Biochemist: The target is the transcriptional regulator BolA from Holospora: MNFTTDSSVTNVVWVHQQLIQAFPGALVTVTDTRKDDQHLSVHIITALFKDVSLIQRHRQVYSALQGETGYRVHALSLCTQTPEEAS

The starting nanobody, numbered sequentially along its chain, is: QVQLVESGGGSVQAGGSLRLSCAASGSTSNLDSYGWYRQAPGKQRELVAAISFFGRTRYADFVKGRFTISRDNAKNTVYLQMNSLKPEDTAVYYCKALVLDLSGRPGANHYWGQGTQVTVSS

Computed backbone of the complex, before any changes:
Amino acid sequence: MNFTTDSSVTNVVWVHQQLIQAFPGALVTVTDTRKDDQHLSVHIITALFKDVSLIQRHRQVYSALQGETGYRVHALSLCTQTPEEAS
Amino acid sequence: QVQLVESGGGSVQAGGSLRLSCAASGSTSNLDSYGWYRQAPGKQRELVAAISFFGRTRYADFVKGRFTISRDNAKNTVYLQMNSLKPEDTAVYYCKALVLDLSGRPGANHYWGQGTQVTVSS
């Protein structure tokens, strides 16, 4: 049986889907830190962040999440890196 | 500290229009995105529209093309143009802003206004 409405998909899965779509080839890890599907930790590693400032990386992430942070997803912590920064 | 002040609410007959404004002040240099939400008596607060730093917009299904969100980054202000208003649009409308915390911590970086009443009579 398929429960493919937005309400049937966890925020962990939904956030991951949005980010892999927005950052092709990125390594994306989403963790539910409080087991409430509301306080998520995102680690995203992509060469697309080369020469992109930290503030602009975060703006790109929040734009990909379509205004859902602070509403659908109460809180998000971000770690945004290039592959070189992650190694 | 960021403060959000909504304005532009009021009473209008069905089919009418209103333009809501929300001005952000305070520590706004890392301001990112805005949303408009509404809450009718006895109902949960619900998203109406959101706009990213880059201008990407999102609307709730019930909007059906009647509302337009926009922003003026120079004025740190977000707008909601509300057309073809219906009695079911009657609610308190709240502005929300995301201000980036570059530490990466989850947090209360979301700020809310006190709300502005919109009343649509038939």

Structural biologist: All structures and outcomes here are computed predictions, not measurements.

Biochemist: After S to D at position 29 and R to N at position 58, how does binding compare with the starting nanobody?

Structural biologist: It is predicted to be better, so this design becomes the parent. In CDR2, binder R58 forms a salt bridge with target E68, whereas N58 hydrogen-bonds to the backbone of target Q66. Position 29, in CDR1, only grazes target R59 either way. The salt bridge appears dispensable, but neither substitution can take the credit alone.

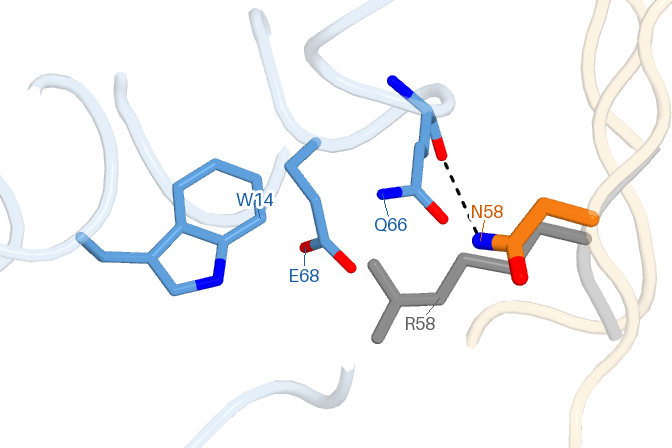
R to N at position 58 beside target W14, Q66 and E68, with the old side chain gray, the new one orange and the target's residues blue. The close-ups each come from a single predicted structure, whose polar contacts are dashed; a bond that most other predictions lack is treated as absent in the text.

Biochemist: Does T to P at position 57 strengthen or weaken the complex?

Structural biologist: It greatly weakens the predicted complex, and the parent stays. Neither side chain holds a contact, but the pose shifts, and the binder loses backbone hydrogen bonds involving target R59 and G67, plus L47's packing against target Y71. Proline restricts the backbone, so it may reshape CDR2.

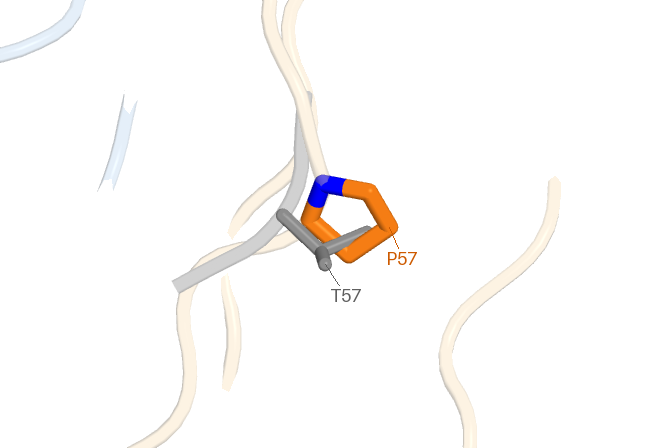
T to P at position 57, with the old binder laid onto the new pose.

Biochemist: Tighter or looser after D to H at position 32 and G to W at position 107?

Structural biologist: Much looser in the model, with no reliable pose. The parent's D32 pairs with target R59, and its G107, in CDR3, skims target Y62 and L76. Histidine gives up the negative charge and tryptophan adds bulk near the surface; either could be responsible.

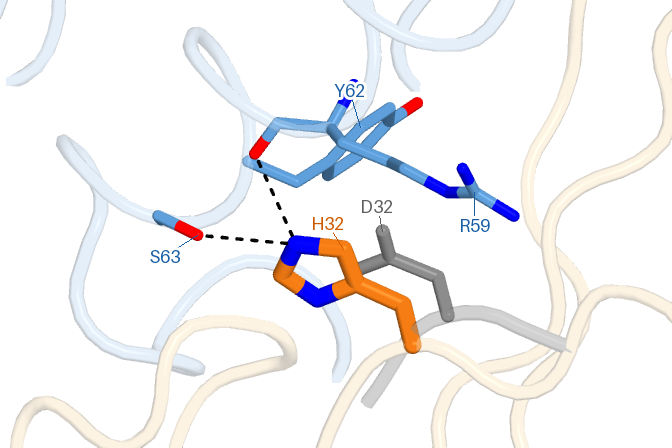
D to H at position 32, with target R59, Y62 and S63.

Biochemist: Is the design with N to R at position 30, F to L at 54 and L to H at 100 a downgrade?

Structural biologist: Yes, a large predicted one, without a trustworthy placement. In the parent, N30 rests on target I55, F54 on target R59, Q60 and S63, and L100 on target Y62. All three touch a helical face, whose packing is plausibly disrupted.

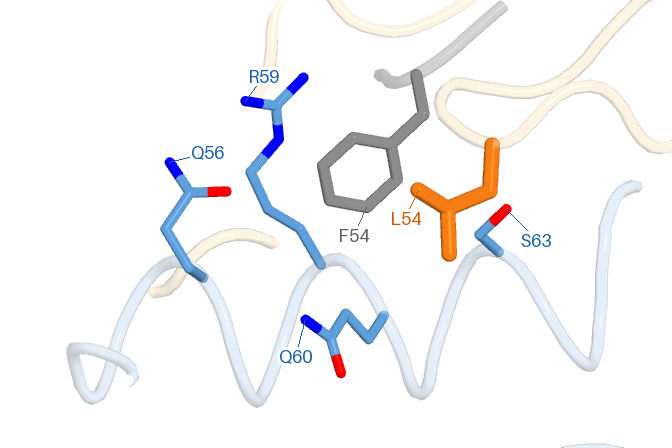
F to L at position 54, with target Q56, R59, Q60 and S63.

Biochemist: How does Y to M at position 34 compare with the parent?

Structural biologist: Its predicted binding is far worse. Neither side chain steadily touches the target, yet the pose moves, separating binder L47 from target Y71 and breaking binder K96's hydrogen bond to the target T69 backbone. The tyrosine may support the binder's own loops.

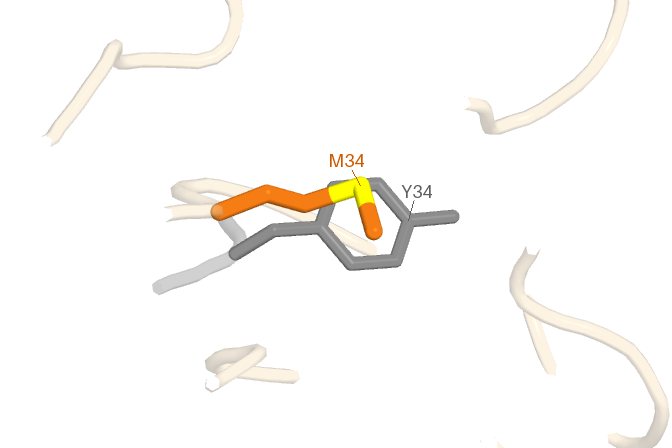
Y to M at position 34 in CDR1.

Biochemist: Do S to D at position 52 and L to E at position 98 strengthen or weaken the complex?

Structural biologist: They are expected to weaken it severely, and the pose is uncertain. The parent's S52 hydrogen-bonds to target S63, while its L98 lies against target Y62. Burying a charge against that ring could be costly, though this design cannot separate the two substitutions.

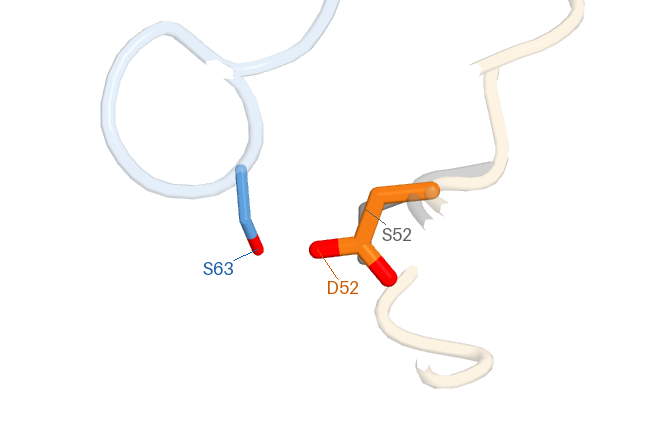
S to D at position 52 near target S63, with the variant laid onto the earlier design's pose.

Biochemist: Tighter or looser with H to E at position 110?

Structural biologist: Neither, really, by prediction, so the parent is kept. The glutamate loses histidine's packing on target T69 but still touches target G70 and hydrogen-bonds to its backbone, which may explain the tolerance.

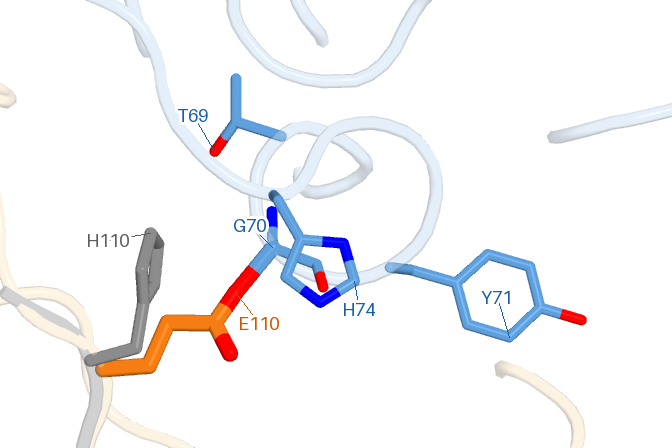
H to E at position 110, with target T69, G70, Y71 and H74.

Biochemist: Should N to M at position 30, F to S at 54 and N to Y at 58 count as a downgrade?

Structural biologist: Yes, a steep computed one, with no dependable pose. Serine cannot cover the helix as binder F54 does, tyrosine replaces the amide bonded to target Q66, and methionine changes the contact with target I55. Both designs replacing F54 fare badly, but both also alter binder N30.

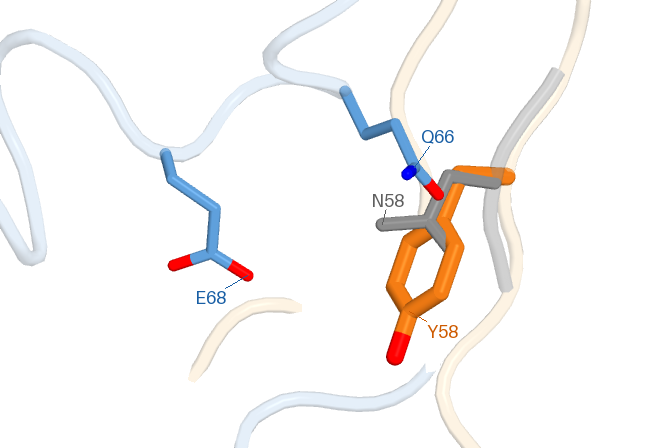
N to Y at position 58 near target Q66 and E68, with the variant laid onto the earlier design's pose.

Biochemist: How does binding compare after T to P at position 57, S to G at 103 and R to S at 105?

Structural biologist: It is predicted to be better, making this the new parent. Binder P57 brushes target M1, and binder L47, A50 and N58 now pack against target F3, although N58 loses its hydrogen bond to target Q66. Position 103 makes no steady contact, and 105 loses a faint one with target S77. Since proline alone is harmful, its effect may depend on the CDR3 substitutions.

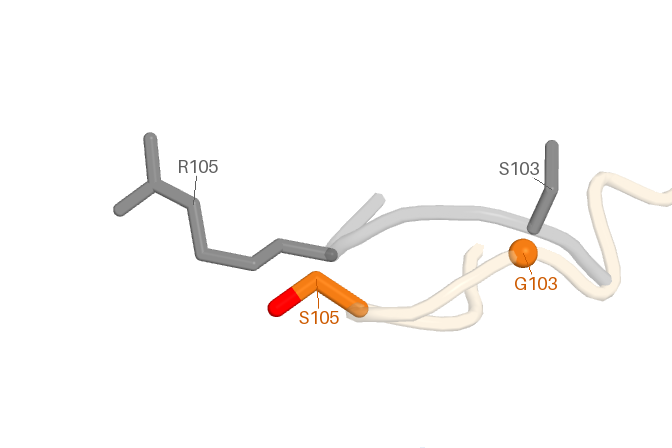
R to S at position 105 and S to G at position 103.

Biochemist: Do N to R at position 58 and N to Y at position 109 strengthen or weaken the complex?

Structural biologist: They weaken the modelled complex. Binder R58 regains the salt bridge to target E68, and position 109 makes no lasting contact either way. However, binder A50 leaves target F3, D61 loses its hydrogen bond to target N2, and P106 its backbone bond to target L78. Those losses may outweigh the bridge.

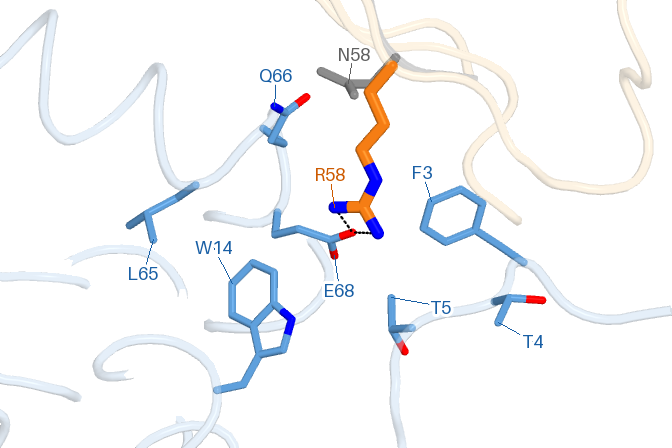
N to R at position 58, with target F3, T4, T5, W14, L65, Q66 and E68.

Biochemist: Tighter or looser after R to W at position 56 and L to Q at position 100?

Structural biologist: Far looser by prediction, and no convincing pose emerges. The parent's R56 only brushes target M1, while its L100 packs against target H58 and Y62. Polar glutamine probably suits those rings less well than leucine, though the bulky tryptophan could also interfere.

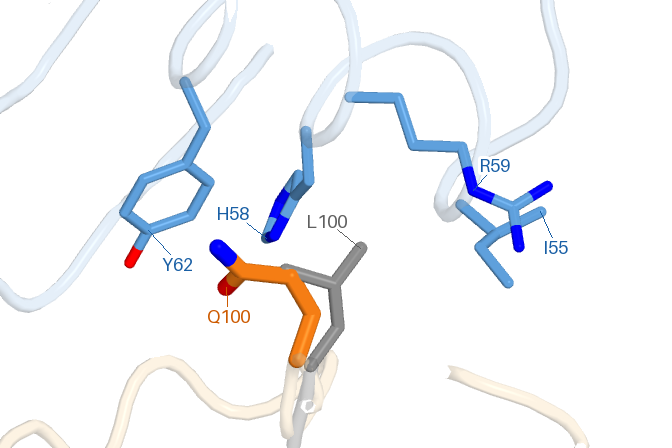
L to Q at position 100 near target I55, H58, R59 and Y62, with the variant laid onto the earlier design's pose.

Biochemist: Is N to D at position 30, with L to N at 102 and A to M at 108, a downgrade?

Structural biologist: Yes, a major one in the model. Binder L102 covers target L54, I55 and H58, whereas asparagine merely grazes I55. Binder D30 also makes only faint contact, and position 108 trades target Y62 for A75. Losing that hydrophobic cover is a plausible cause, though not an isolated one.

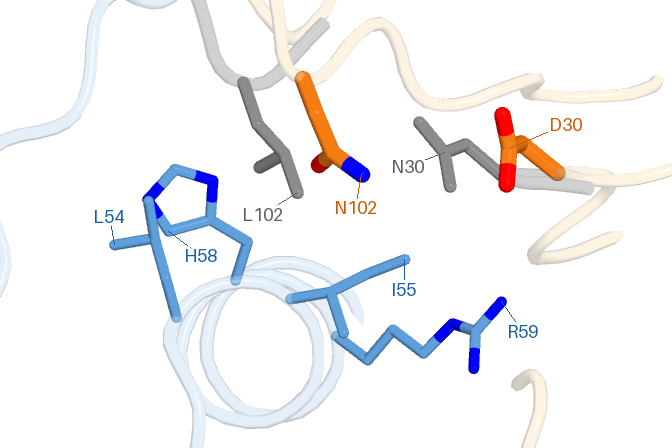
L to N at position 102 and N to D at position 30, with target L54, I55, H58 and R59.

Biochemist: How does S to D at position 52, on its own, compare with the parent?

Structural biologist: It is predicted to bind better and becomes the parent. Here serine only packs against target S63, while aspartate adds a hydrogen bond. Binder S33 gains a bond to the target G67 backbone, and target E68 now meets binder Y37 and forms a salt bridge with binder K96. This casts suspicion on glutamate at 98 in the earlier pairing, although the parent differs.

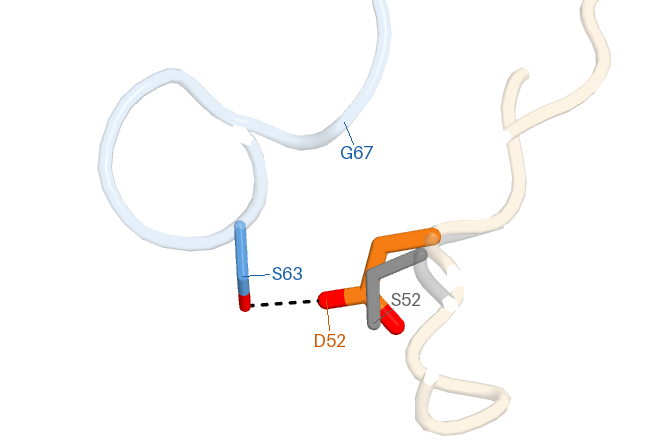
S to D at position 52, with target S63 and G67.

Biochemist: Do Y to M at position 34 and N to Y at position 109 strengthen or weaken the complex?

Structural biologist: They are predicted to weaken it. Neither position holds a target contact, so the cause is unclear. CDR3 exchanges P106's backbone bond to target L78 for bonds to target L76 and S77.

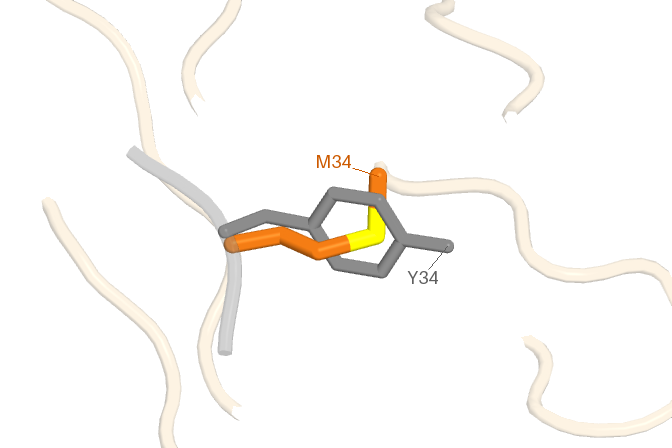
Y to M at position 34 of the binder.

Biochemist: Tighter or looser after D to N at position 52?

Structural biologist: Much looser, as computed. Asparagine keeps the hydrogen bond to target S63, so that bond cannot explain aspartate's advantage. Binder S33, Y37 and A50 lose their contacts with target G67, E68 and F3, respectively. The negative charge may help organize this neighborhood.

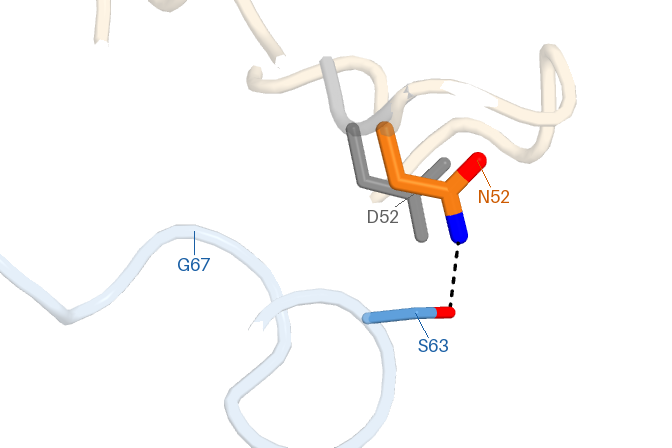
D to N at position 52, with target S63 and G67.

Biochemist: Is the design with D to S at position 52, P to T at 57 and G to N at 107 a downgrade?

Structural biologist: Yes, a predicted downgrade. Binder S52 still bonds to target S63, T57 no longer reaches target M1, and N107 gains a bond to the target L78 backbone. The same S33, Y37 and A50 contacts disappear, consistent with a role for aspartate, though three positions change together.

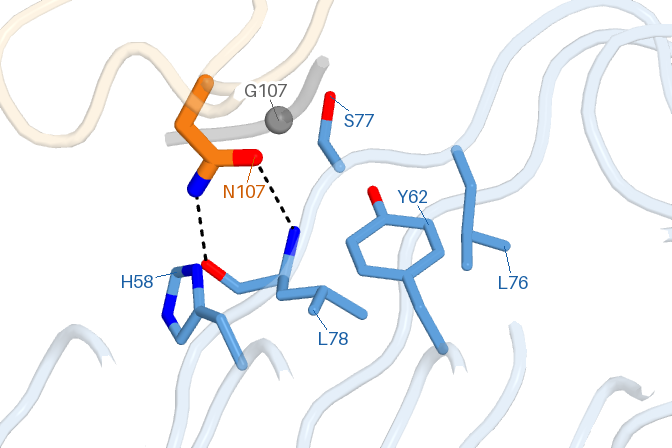
G to N at position 107, with target H58, Y62, L76, S77 and L78.

Biochemist: Which design is best overall?

Structural biologist: The one carrying D29, D52, P57, N58, G103 and S105. It is predicted to bind far better than the starting nanobody, with a confident interface.

Its sequence is: QVQLVESGGGSVQAGGSLRLSCAASGSTDNLDSYGWYRQAPGKQRELVAAIDFFGRPNYADFVKGRFTISRDNAKNTVYLQMNSLKPEDTAVYYCKALVLDLGGSPGANHYWGQGTQVTVSS

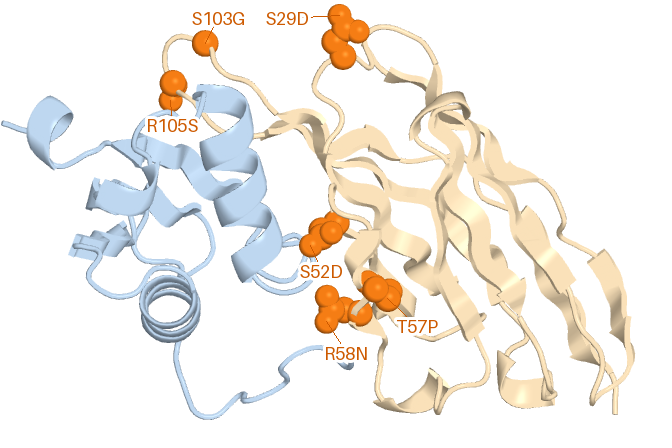
The whole final complex, with the target pale blue, the binder pale orange and side chains that differ from the start as orange spheres.

Biochemist: What does this target want from a binder?

Structural biologist: The predictions favor hydrophobic cover for its helical face: binder leucines 98, 100 and 102 over target L54, I55, H58 and Y62, and phenylalanines 53 and 54 around target R59. They favor aspartate at binder position 52 beside target S63, lysine at 96 against target E68, and binder L47, A50 and N58 around target F3. Backbone bonds from binder Y59 to the target's N-terminus and from P106 to target L78 complete the interface.

They argue against polar replacements for the leucines or loss of F54, although that evidence comes from combined substitutions. Single substitutions argue against asparagine at 52, methionine at 34, and proline at 57 introduced alone.